Interviewer: Which surface does this minibinder cover on its target, a DUF1292 domain-containing protein from the Terrabacteria group? Here are the sequences.

Target: MSRISIKNMDGTMEEVDLVNAFKINELNKRFVILSKGESAGEGMSKIYVSEFIENEPGVYSLVGIKDDQIWQRVKEAMKQIVES

Starting binder: DKDDEVETITLELPKVDKKGNKIGKRKITFITIKDKKGNVTVILIDEGKITIKKFELEAEIDGTLYLAITIDGEKRKFVLKRYKN

Predicted complex (target, then binder):
């Protein structure tokens, strides 16, 4: 997996595994899927989805997804990606 | 109707030493291909290294998505979480 350093909301840098990045055009927002190596039990791992922005050239900051409506839209996008 | 949807996202990251000096650039490119059947393939290119990933929905239980991601032929299972902080 590709490891990157990202800037958290508190300004600290965190190294994470980058799984995917995508855009939802209707929201004009970009999202990243990342892993922190956390187990979810039963042979599963946790992956996280966050909005990200580029504050400075080459510096990517996680914004999170605090709005429930945006979160629902993101889940629908993920399901549409894997559904035919 | 569209057959395949293709999206490309490129991240450019500075490489820095421990003193914060820029020593180079690293480019990571994601090419997401969704076919008409809904199959999603992600091609990740990281400084010439190519990784191919395929996403599948395993289940949705109480609003939580469980995904399988096949990375270069090896299937791994994940629980999708929202990053809120």
């Amino acid at each position: 997996m590709s490891r990157i350093s990202i800037k958290n909301m508190d300004g600290t840098m965190e190294e994470v595994d980058l799984v995917n990045a995508f855009k939802i055009n209707e929201l004009n927002k970009r999202f990243v899927i990342l892993s922190k190596g956390e187990s979810a039990g039963e042979g599963m791992s946790k992956i996280y989805v966050s909005e990200f922005i580029e504050n400075e050239p080459g510096v990517y900051s996680l914004v999170g997804i605090k709005d429930d409506q945006i979160w629902q839209r993101v889940k629908e996008a993920m399901k549409q990606i894997v559904e035919s | 109707d569209k057959d395949d949807e293709v999206e490309t996202i490129t991240l450019e990251l500075p490489k820095v030493d421990k003193k914060g000096n820029k020593i180079g650039k690293r480019k990571i490119t994601f090419i997401t291909i969704k076919d008409k059947k809904g199959n999603v393939t992600v091609i990740l290119i990281d400084e010439g290294k190519i990784t191919i990933k395929k996403f599948e929905l395993e289940a949705e239980i109480d609003g939580t998505l469980y995904l399988a991601i096949t990375i270069d032929g090896e299937k791994r299972k994940f629980v999708l979480k929202r990053y809120k902080n």

Designer: It covers several target strands and the helix running through Trp71, Met78 and Ile81. Every structure and change in binding here is a computational prediction, not an observation. Each mutant is compared with the baseline, the best design so far. Swapped residues are always the binder's, and the partners they touch are the target's.

Interviewer: Take Leu67Ile + Ile69Leu + Arg82Lys. Both nonpolar residues only graze the target, while Arg82 lies against Ile65 and Trp71 and forms a salt bridge with Asp68.

Designer: The prediction is about level, so the baseline stays. Lys82 keeps the nonpolar contacts without the salt bridge, which suggests that bridge is dispensable. Ile67 makes no steady contact, and Leu69 remains marginal.

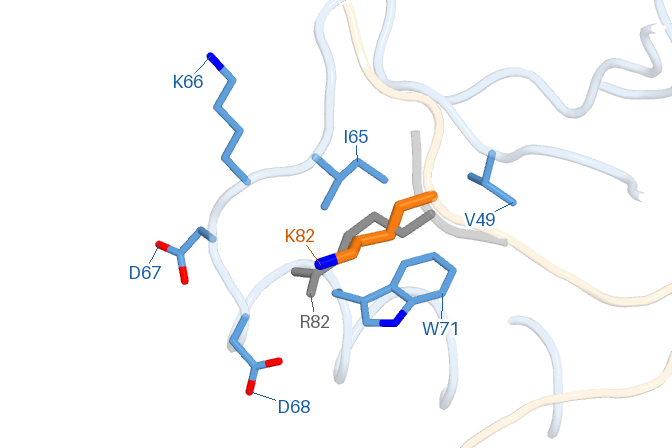
Arg82Lys near target Ile65, Asp68 and Trp71, with the old side chain gray, the new one orange and target residues blue. Throughout, dashed lines are the polar contacts of just the one model drawn; the text follows the consensus of the predictions, so the two can differ.

Interviewer: What about Glu60Pro + Leu65Met + Leu67Trp? Glu60 pairs with target Lys79, Leu65 rests on Lys75 and Lys79, and Leu67 brushes Ile47 and Met78.

Designer: It comes out far behind in the prediction, with no reliable placement on the target. Proline might distort the strand, or tryptophan might crowd the interface, but there are no dependable contacts to judge by.

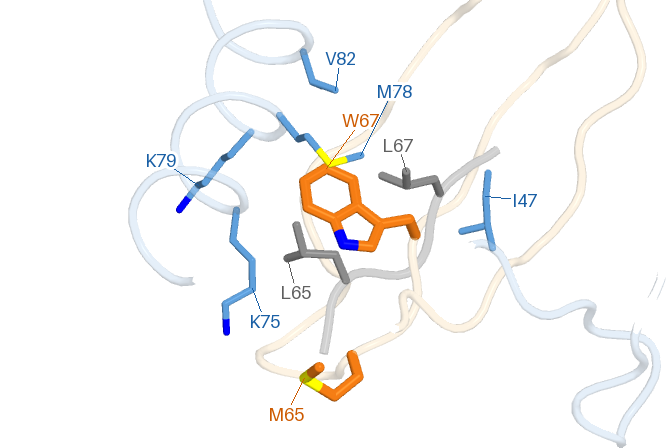
Leu67Trp and Leu65Met with target Ile47, Lys75, Met78 and Lys79.

Interviewer: And Gly38Ala + Leu80Lys? Gly38 skims the target's C-terminal end, and Leu80 sits against Ile47, Val49 and Trp71.

Designer: The prediction puts this far behind, and the binding arrangement is uncertain. Burying lysine's charge among those nonpolar residues is a plausible cause, though alanine may contribute.

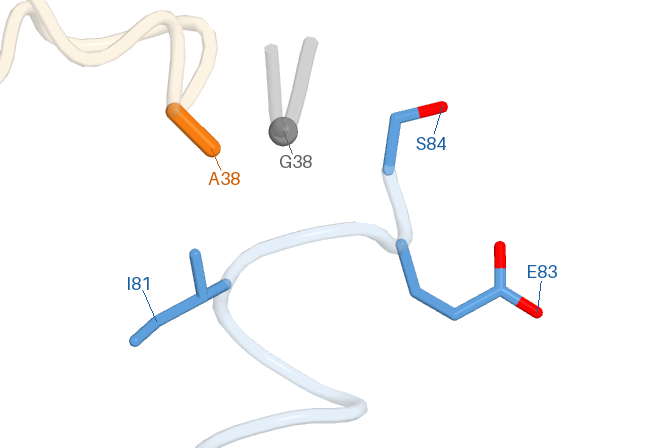
Gly38Ala, overlaid on the earlier design's pose, near target Ile81, Glu83 and Ser84.

Interviewer: In Leu11Phe + Glu12Asn, the leucine touches target Phe52 and Tyr60, and the glutamate's backbone hydrogen-bonds to Tyr60.

Designer: This mutant comes out ahead in the prediction and becomes the baseline. Phe11 keeps both aromatic partners and also reaches Leu18, Ala21 and Val32, while Asn12 retains the backbone bond. The ring probably fills a hydrophobic pocket more fully, though the swaps are not separated.

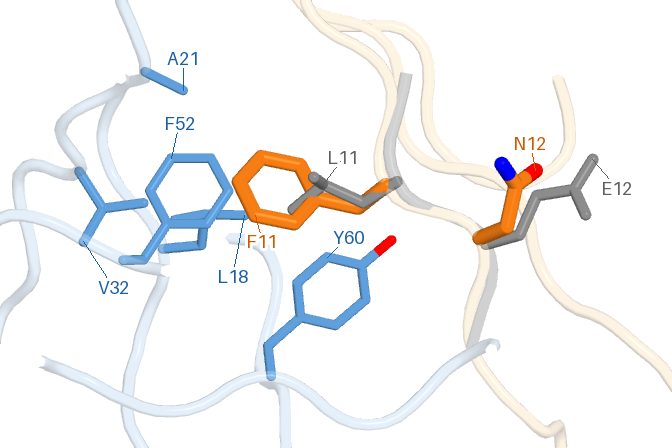
Leu11Phe and Glu12Asn with target Leu18, Ala21, Val32, Phe52 and Tyr60.

Interviewer: How does Pro14Ile fare? The proline rests on Gly58 in a target loop.

Designer: Predicted binding is essentially unchanged, and proline stays. Isoleucine, which has the amide hydrogen proline lacks, makes a backbone hydrogen bond with Gly58 and also touches Val59, to no evident benefit.

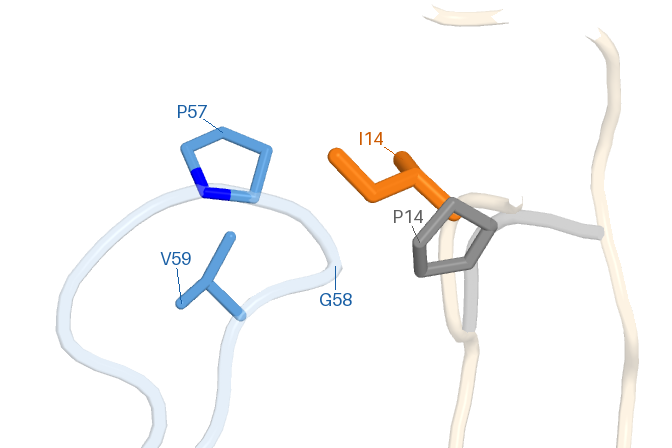
Pro14Ile beside target Pro57, Gly58 and Val59.

Interviewer: Asp46Ser changes a residue that hydrogen-bonds to target Ser2.

Designer: That one comes out behind in the prediction. Serine hardly reaches Ser2, so aspartate's longer, charged side chain seems the better hydrogen-bond partner.

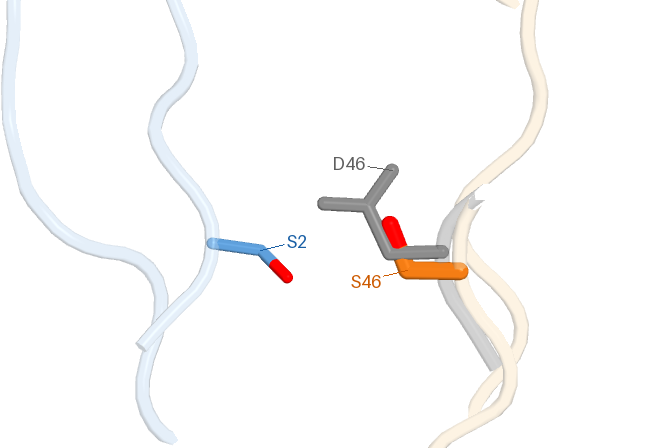
Asp46Ser beside target Ser2.

Interviewer: Consider Leu57Ser + Tyr66Met. Leu57 leans on target Lys79 and Val82, and Tyr66 on Met44.

Designer: The prediction shows no real difference, so neither is kept. Met66 still meets Met44. Ser57 loses most of leucine's contact, but the binder's Glu58 moves against Lys79 and Val82, perhaps compensating.

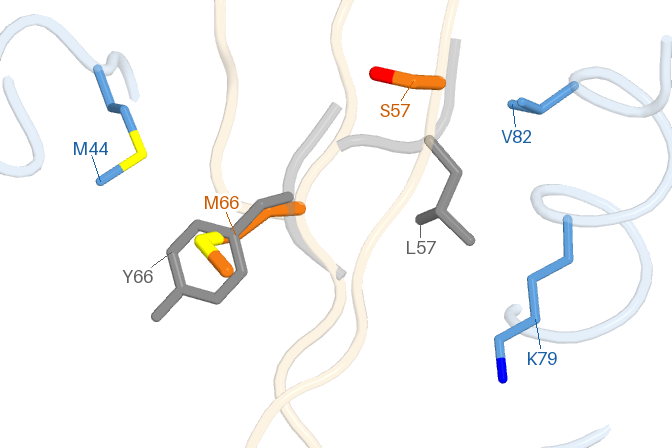
Leu57Ser and Tyr66Met with target Met44, Lys79 and Val82.

Interviewer: What does Phe11Gly do? The ring lies among target Leu18, Ala21, Val32, Phe52 and Tyr60.

Designer: It falls far behind in the prediction. Glycine retains only a faint touch on Tyr60, and its neighbours suffer: Asn12 loses its bond to Tyr60, and Leu13 leaves Ile4. This single swap suggests that the side chain anchors the binder's first strand.

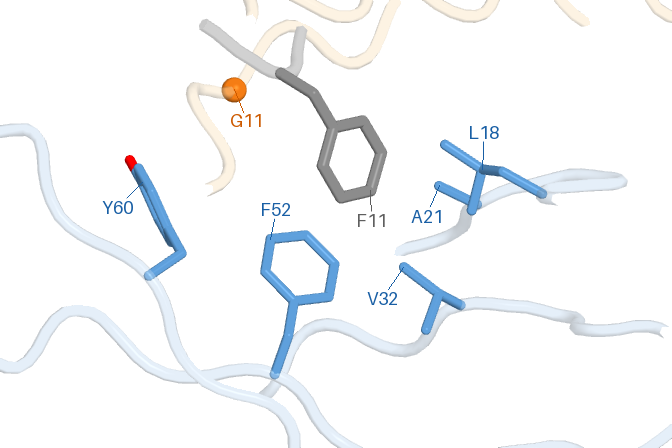
Phe11Gly among target Leu18, Ala21, Val32, Phe52 and Tyr60.

Interviewer: Now Ile9Gln + Phe55Trp + Arg82Ile. Ile9 covers target Ala21 and Phe22, Phe55 meets Asn20, Ile81 and Val82, and Arg82 engages Ile65, Trp71 and Asp68.

Designer: Together they come out far behind in the prediction. Gln9 brings a polar group to the same nonpolar partners. Trp55 gains Val19, Ile33 and Met78 but leaves Ile81. Ile82 keeps only Trp71, and the binder's Tyr83 loses its backbone bond with Ile65. Any of these could be costly.

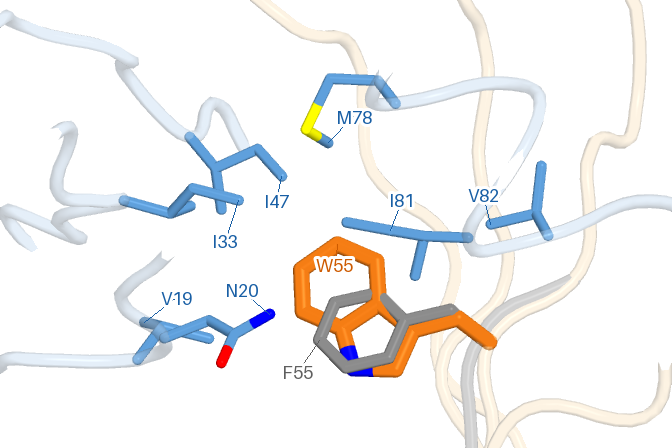
Phe55Trp with target Val19, Asn20, Ile33, Met78, Ile81 and Val82.

Interviewer: And Lys84Val, where the lysine lightly brushes target Gly64, Ile65 and Lys66?

Designer: It ties with the baseline in the prediction and is set aside. Valine is just as peripheral, which probably explains the indifference.

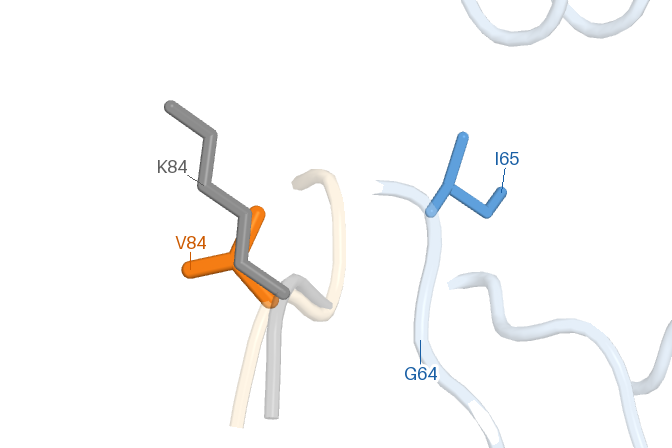
Lys84Val near target Gly64 and Ile65.

Interviewer: Take Phe30Tyr + Leu44Phe + Leu57Phe. Phe30 spans target Leu18 through Ala21, Leu44 grazes Ser2, and Leu57 touches Lys79 and Val82.

Designer: The prediction places this mutant behind. Tyr30 adds a hydrogen bond to Leu18's backbone and Phe44 settles against Ser2, while Phe57 loses Val82. Burying the hydroxyl may cost more than it returns, but the contacts give no clear explanation.

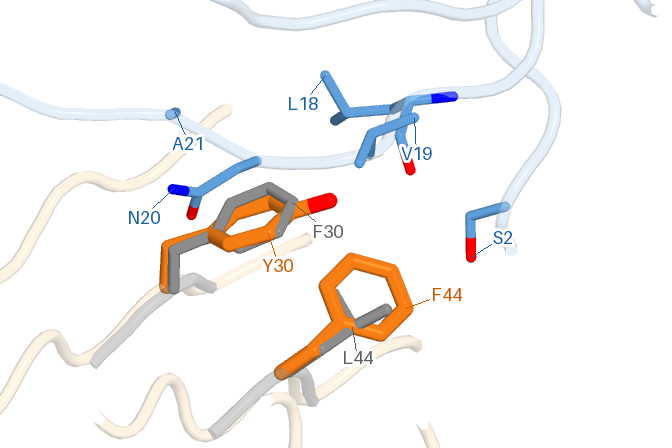
Phe30Tyr and Leu44Phe with target Ser2 and Leu18 through Ala21.

Interviewer: What of Pro14Gly + Arg26Phe + Val40Phe? Pro14 rests on target Gly58, Arg26 hydrogen-bonds to Arg3's backbone, and Val40 contacts Ile81.

Designer: It comes out behind by a wide margin in the prediction. Gly14 bonds to Gly58's backbone, Phe26 trades its hydrogen bond for contact with Ile4, and Phe40 touches Gln80 and Ile81, bonding to the latter's backbone. Added flexibility, the lost bond or extra bulk might outweigh those gains.

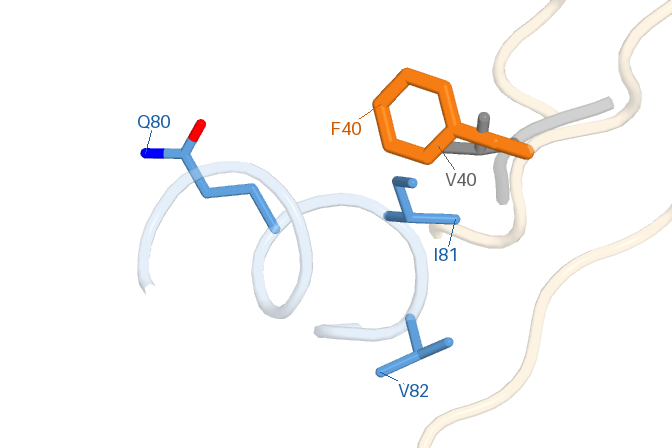
Val40Phe beside target Gln80, Ile81 and Val82.

Interviewer: Lys53Leu replaces a lysine that hydrogen-bonds to the backbone of target Val19.

Designer: Leucine comes out ahead in the prediction, giving a new baseline. It only skims Val19, while the binder's Ile28 shifts from Leu18 to Ser2, Leu44 meets Met1, and Asp46 nestles against Ser2. The contacts don't readily explain the gain; removing a partly buried charge is one possibility.

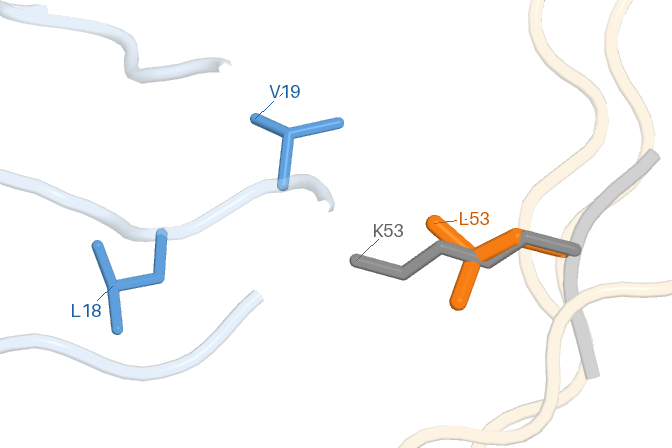
Lys53Leu near target Leu18 and Val19.

Interviewer: How about Pro14Ala + Phe55Met + Leu80Ala? Pro14 touches target Gly58; Phe55 touches Val19, Asn20, Ile81 and Val82; and Leu80 touches Ile47, Val49, Trp71 and Met78.

Designer: This trio comes out ahead in the prediction, and all three join the baseline. Ala14 adds a backbone bond with Gly58. Met55 exchanges Val19 for Ile33 and forms a backbone bond with Glu83, while Ala80 keeps only Ile47. The binder's Thr10 and Phe11 now reach Arg30. Slimmer side chains may let the proteins settle together, but no swap can take the credit alone.

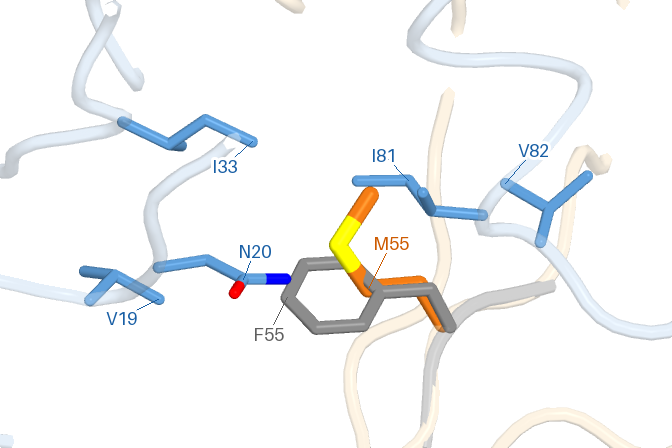
Phe55Met with target Val19, Asn20, Ile33, Ile81 and Val82.

Interviewer: Consider Val40Ile + Phe78Tyr + Lys81Glu. Val40 touches target Ile81 and Val82, and Phe78 lies on Ser45 and Ile47. Lys81 rests on Tyr48, its backbone paired with Ile47 and Val49.

Designer: In the prediction it comes out behind. Glu81 gains a salt bridge with Lys46, and Tyr78 keeps the same partners. But Ile40 loses Val82, and the binder's Lys34 loses its bond to Gln80, so a poorer fit at the helix end may be responsible.

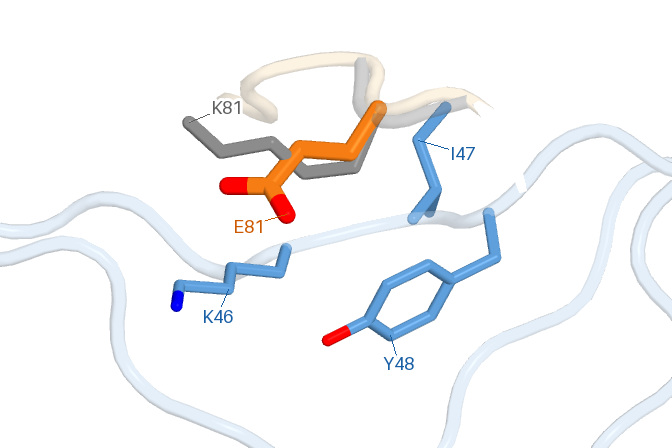
Lys81Glu beside target Lys46, Ile47 and Tyr48.

Interviewer: And Phe11Leu + Leu44Thr + Lys81Leu? Phe11 now contacts target Ala21, Arg30, Val32, Phe52 and Tyr60, Leu44 meets Met1, and Lys81 lies on Tyr48.

Designer: The baseline stays ahead of it in the prediction. Leu11 reaches only Phe52 and Tyr60, Thr44 leaves Met1, and Leu81 adds Lys46 while keeping the backbone pairing. An underfilled pocket would fit the earlier results at position 11, though the other swaps may matter.

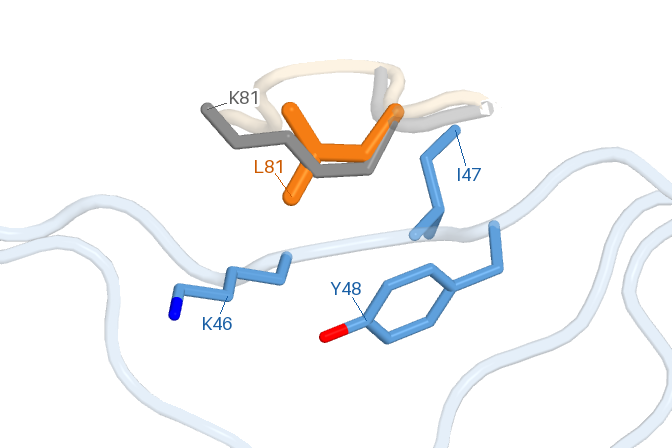
Lys81Leu beside target Lys46, Ile47 and Tyr48.

Interviewer: In Phe78Tyr + Ala80Val, both original residues touch target Ile47, and Phe78 also touches Ser45.

Designer: Neither design pulls ahead in the prediction, so the baseline holds. Tyr78 keeps its partners and Val80 adds Met78. Both sites seem to tolerate a modest enlargement.

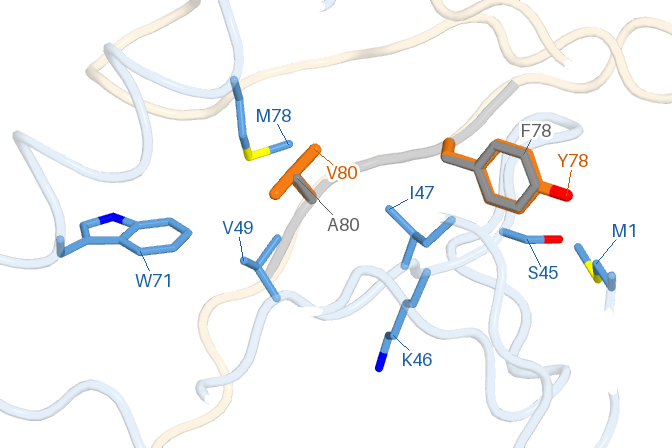
Phe78Tyr and Ala80Val with target Ser45, Ile47 and Met78.

Interviewer: What about Leu13Glu + Leu65Phe + Val79Leu? Leu13 touches target Ile4 and Tyr60, and Leu65 touches Lys75 and Met78. Val79 rests on Lys46, its backbone paired with Ser45 and Ile47.

Designer: The mutant ends up behind in the prediction. Glu13 hydrogen-bonds to Ser5 but leaves Tyr60, and the binder's first strand loses Lys23 and Arg30. Phe65 adds Lys79, and Leu79 turns toward Ala40. A charge at hydrophobic position 13 is a possible cause.

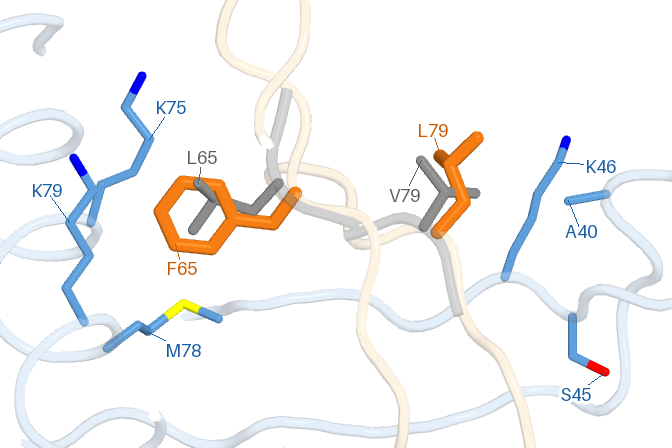
Val79Leu and Leu65Phe with target Ala40, Lys46, Lys75, Met78 and Lys79.

Interviewer: And Val40Ile + Tyr83Lys? Val40 meets target Ile81 and Val82. Tyr83 covers Ser50, Leu62 and Gly64, with backbone bonds to Val49 and Ile65.

Designer: These come out behind in the prediction. Lys83 keeps the backbone bonds but loses Gly64, Ile40 again loses Val82, and the binder's first strand slips from Lys23 and Arg30. A flat ring may suit that surface better than lysine, though Val40Ile also appeared in an earlier losing mutant.

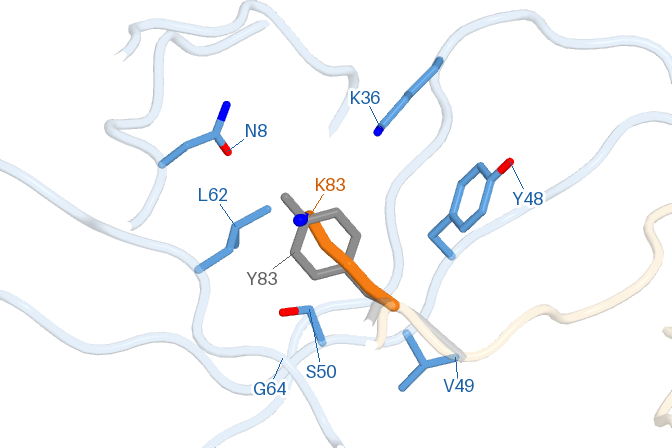
Tyr83Lys with target Val49, Ser50, Leu62 and Gly64.

Interviewer: Which design is best overall?

Designer: The one carrying Leu11Phe + Glu12Asn + Pro14Ala + Lys53Leu + Phe55Met + Leu80Ala. It comes out far ahead of the start in the prediction, with a confidently modelled interface.

Final binder: DKDDEVETITFNLAKVDKKGNKIGKRKITFITIKDKKGNVTVILIDEGKITILKMELEAEIDGTLYLAITIDGEKRKFVAKRYKN

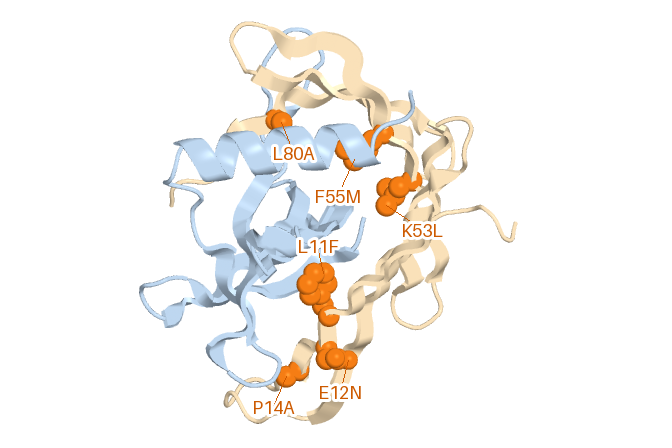
The whole final complex, with the target pale blue, the binder pale orange and side chains that differ from the start as orange spheres.

Interviewer: So what does this target want from a binder?

Designer: Most clearly, the predictions favor a large hydrophobic side chain, here phenylalanine, at binder position 11, against target Ala21, Val32, Phe52 and Tyr60. They also favor aspartate over serine at 46, facing Ser2, and leucine over lysine at 53, beside Val19.

Grouped swaps give less certain guidance. The favored design has nonpolar residues at binder positions 9, 13 and 30, valine at 40 and methionine at 55 by the target's helix end, and a small nonpolar residue at 80. Its last strand pairs backbone to backbone with target Ser45, Ile47 and Val49, with a long side chain at 82 and tyrosine at 83.

The predictions argue against emptying position 11 and, more tentatively, against charges at 13 or 80 and extra bulk at 40 or 55. They also discourage adding a hydrogen bond or salt bridge at the expense of a close hydrophobic fit.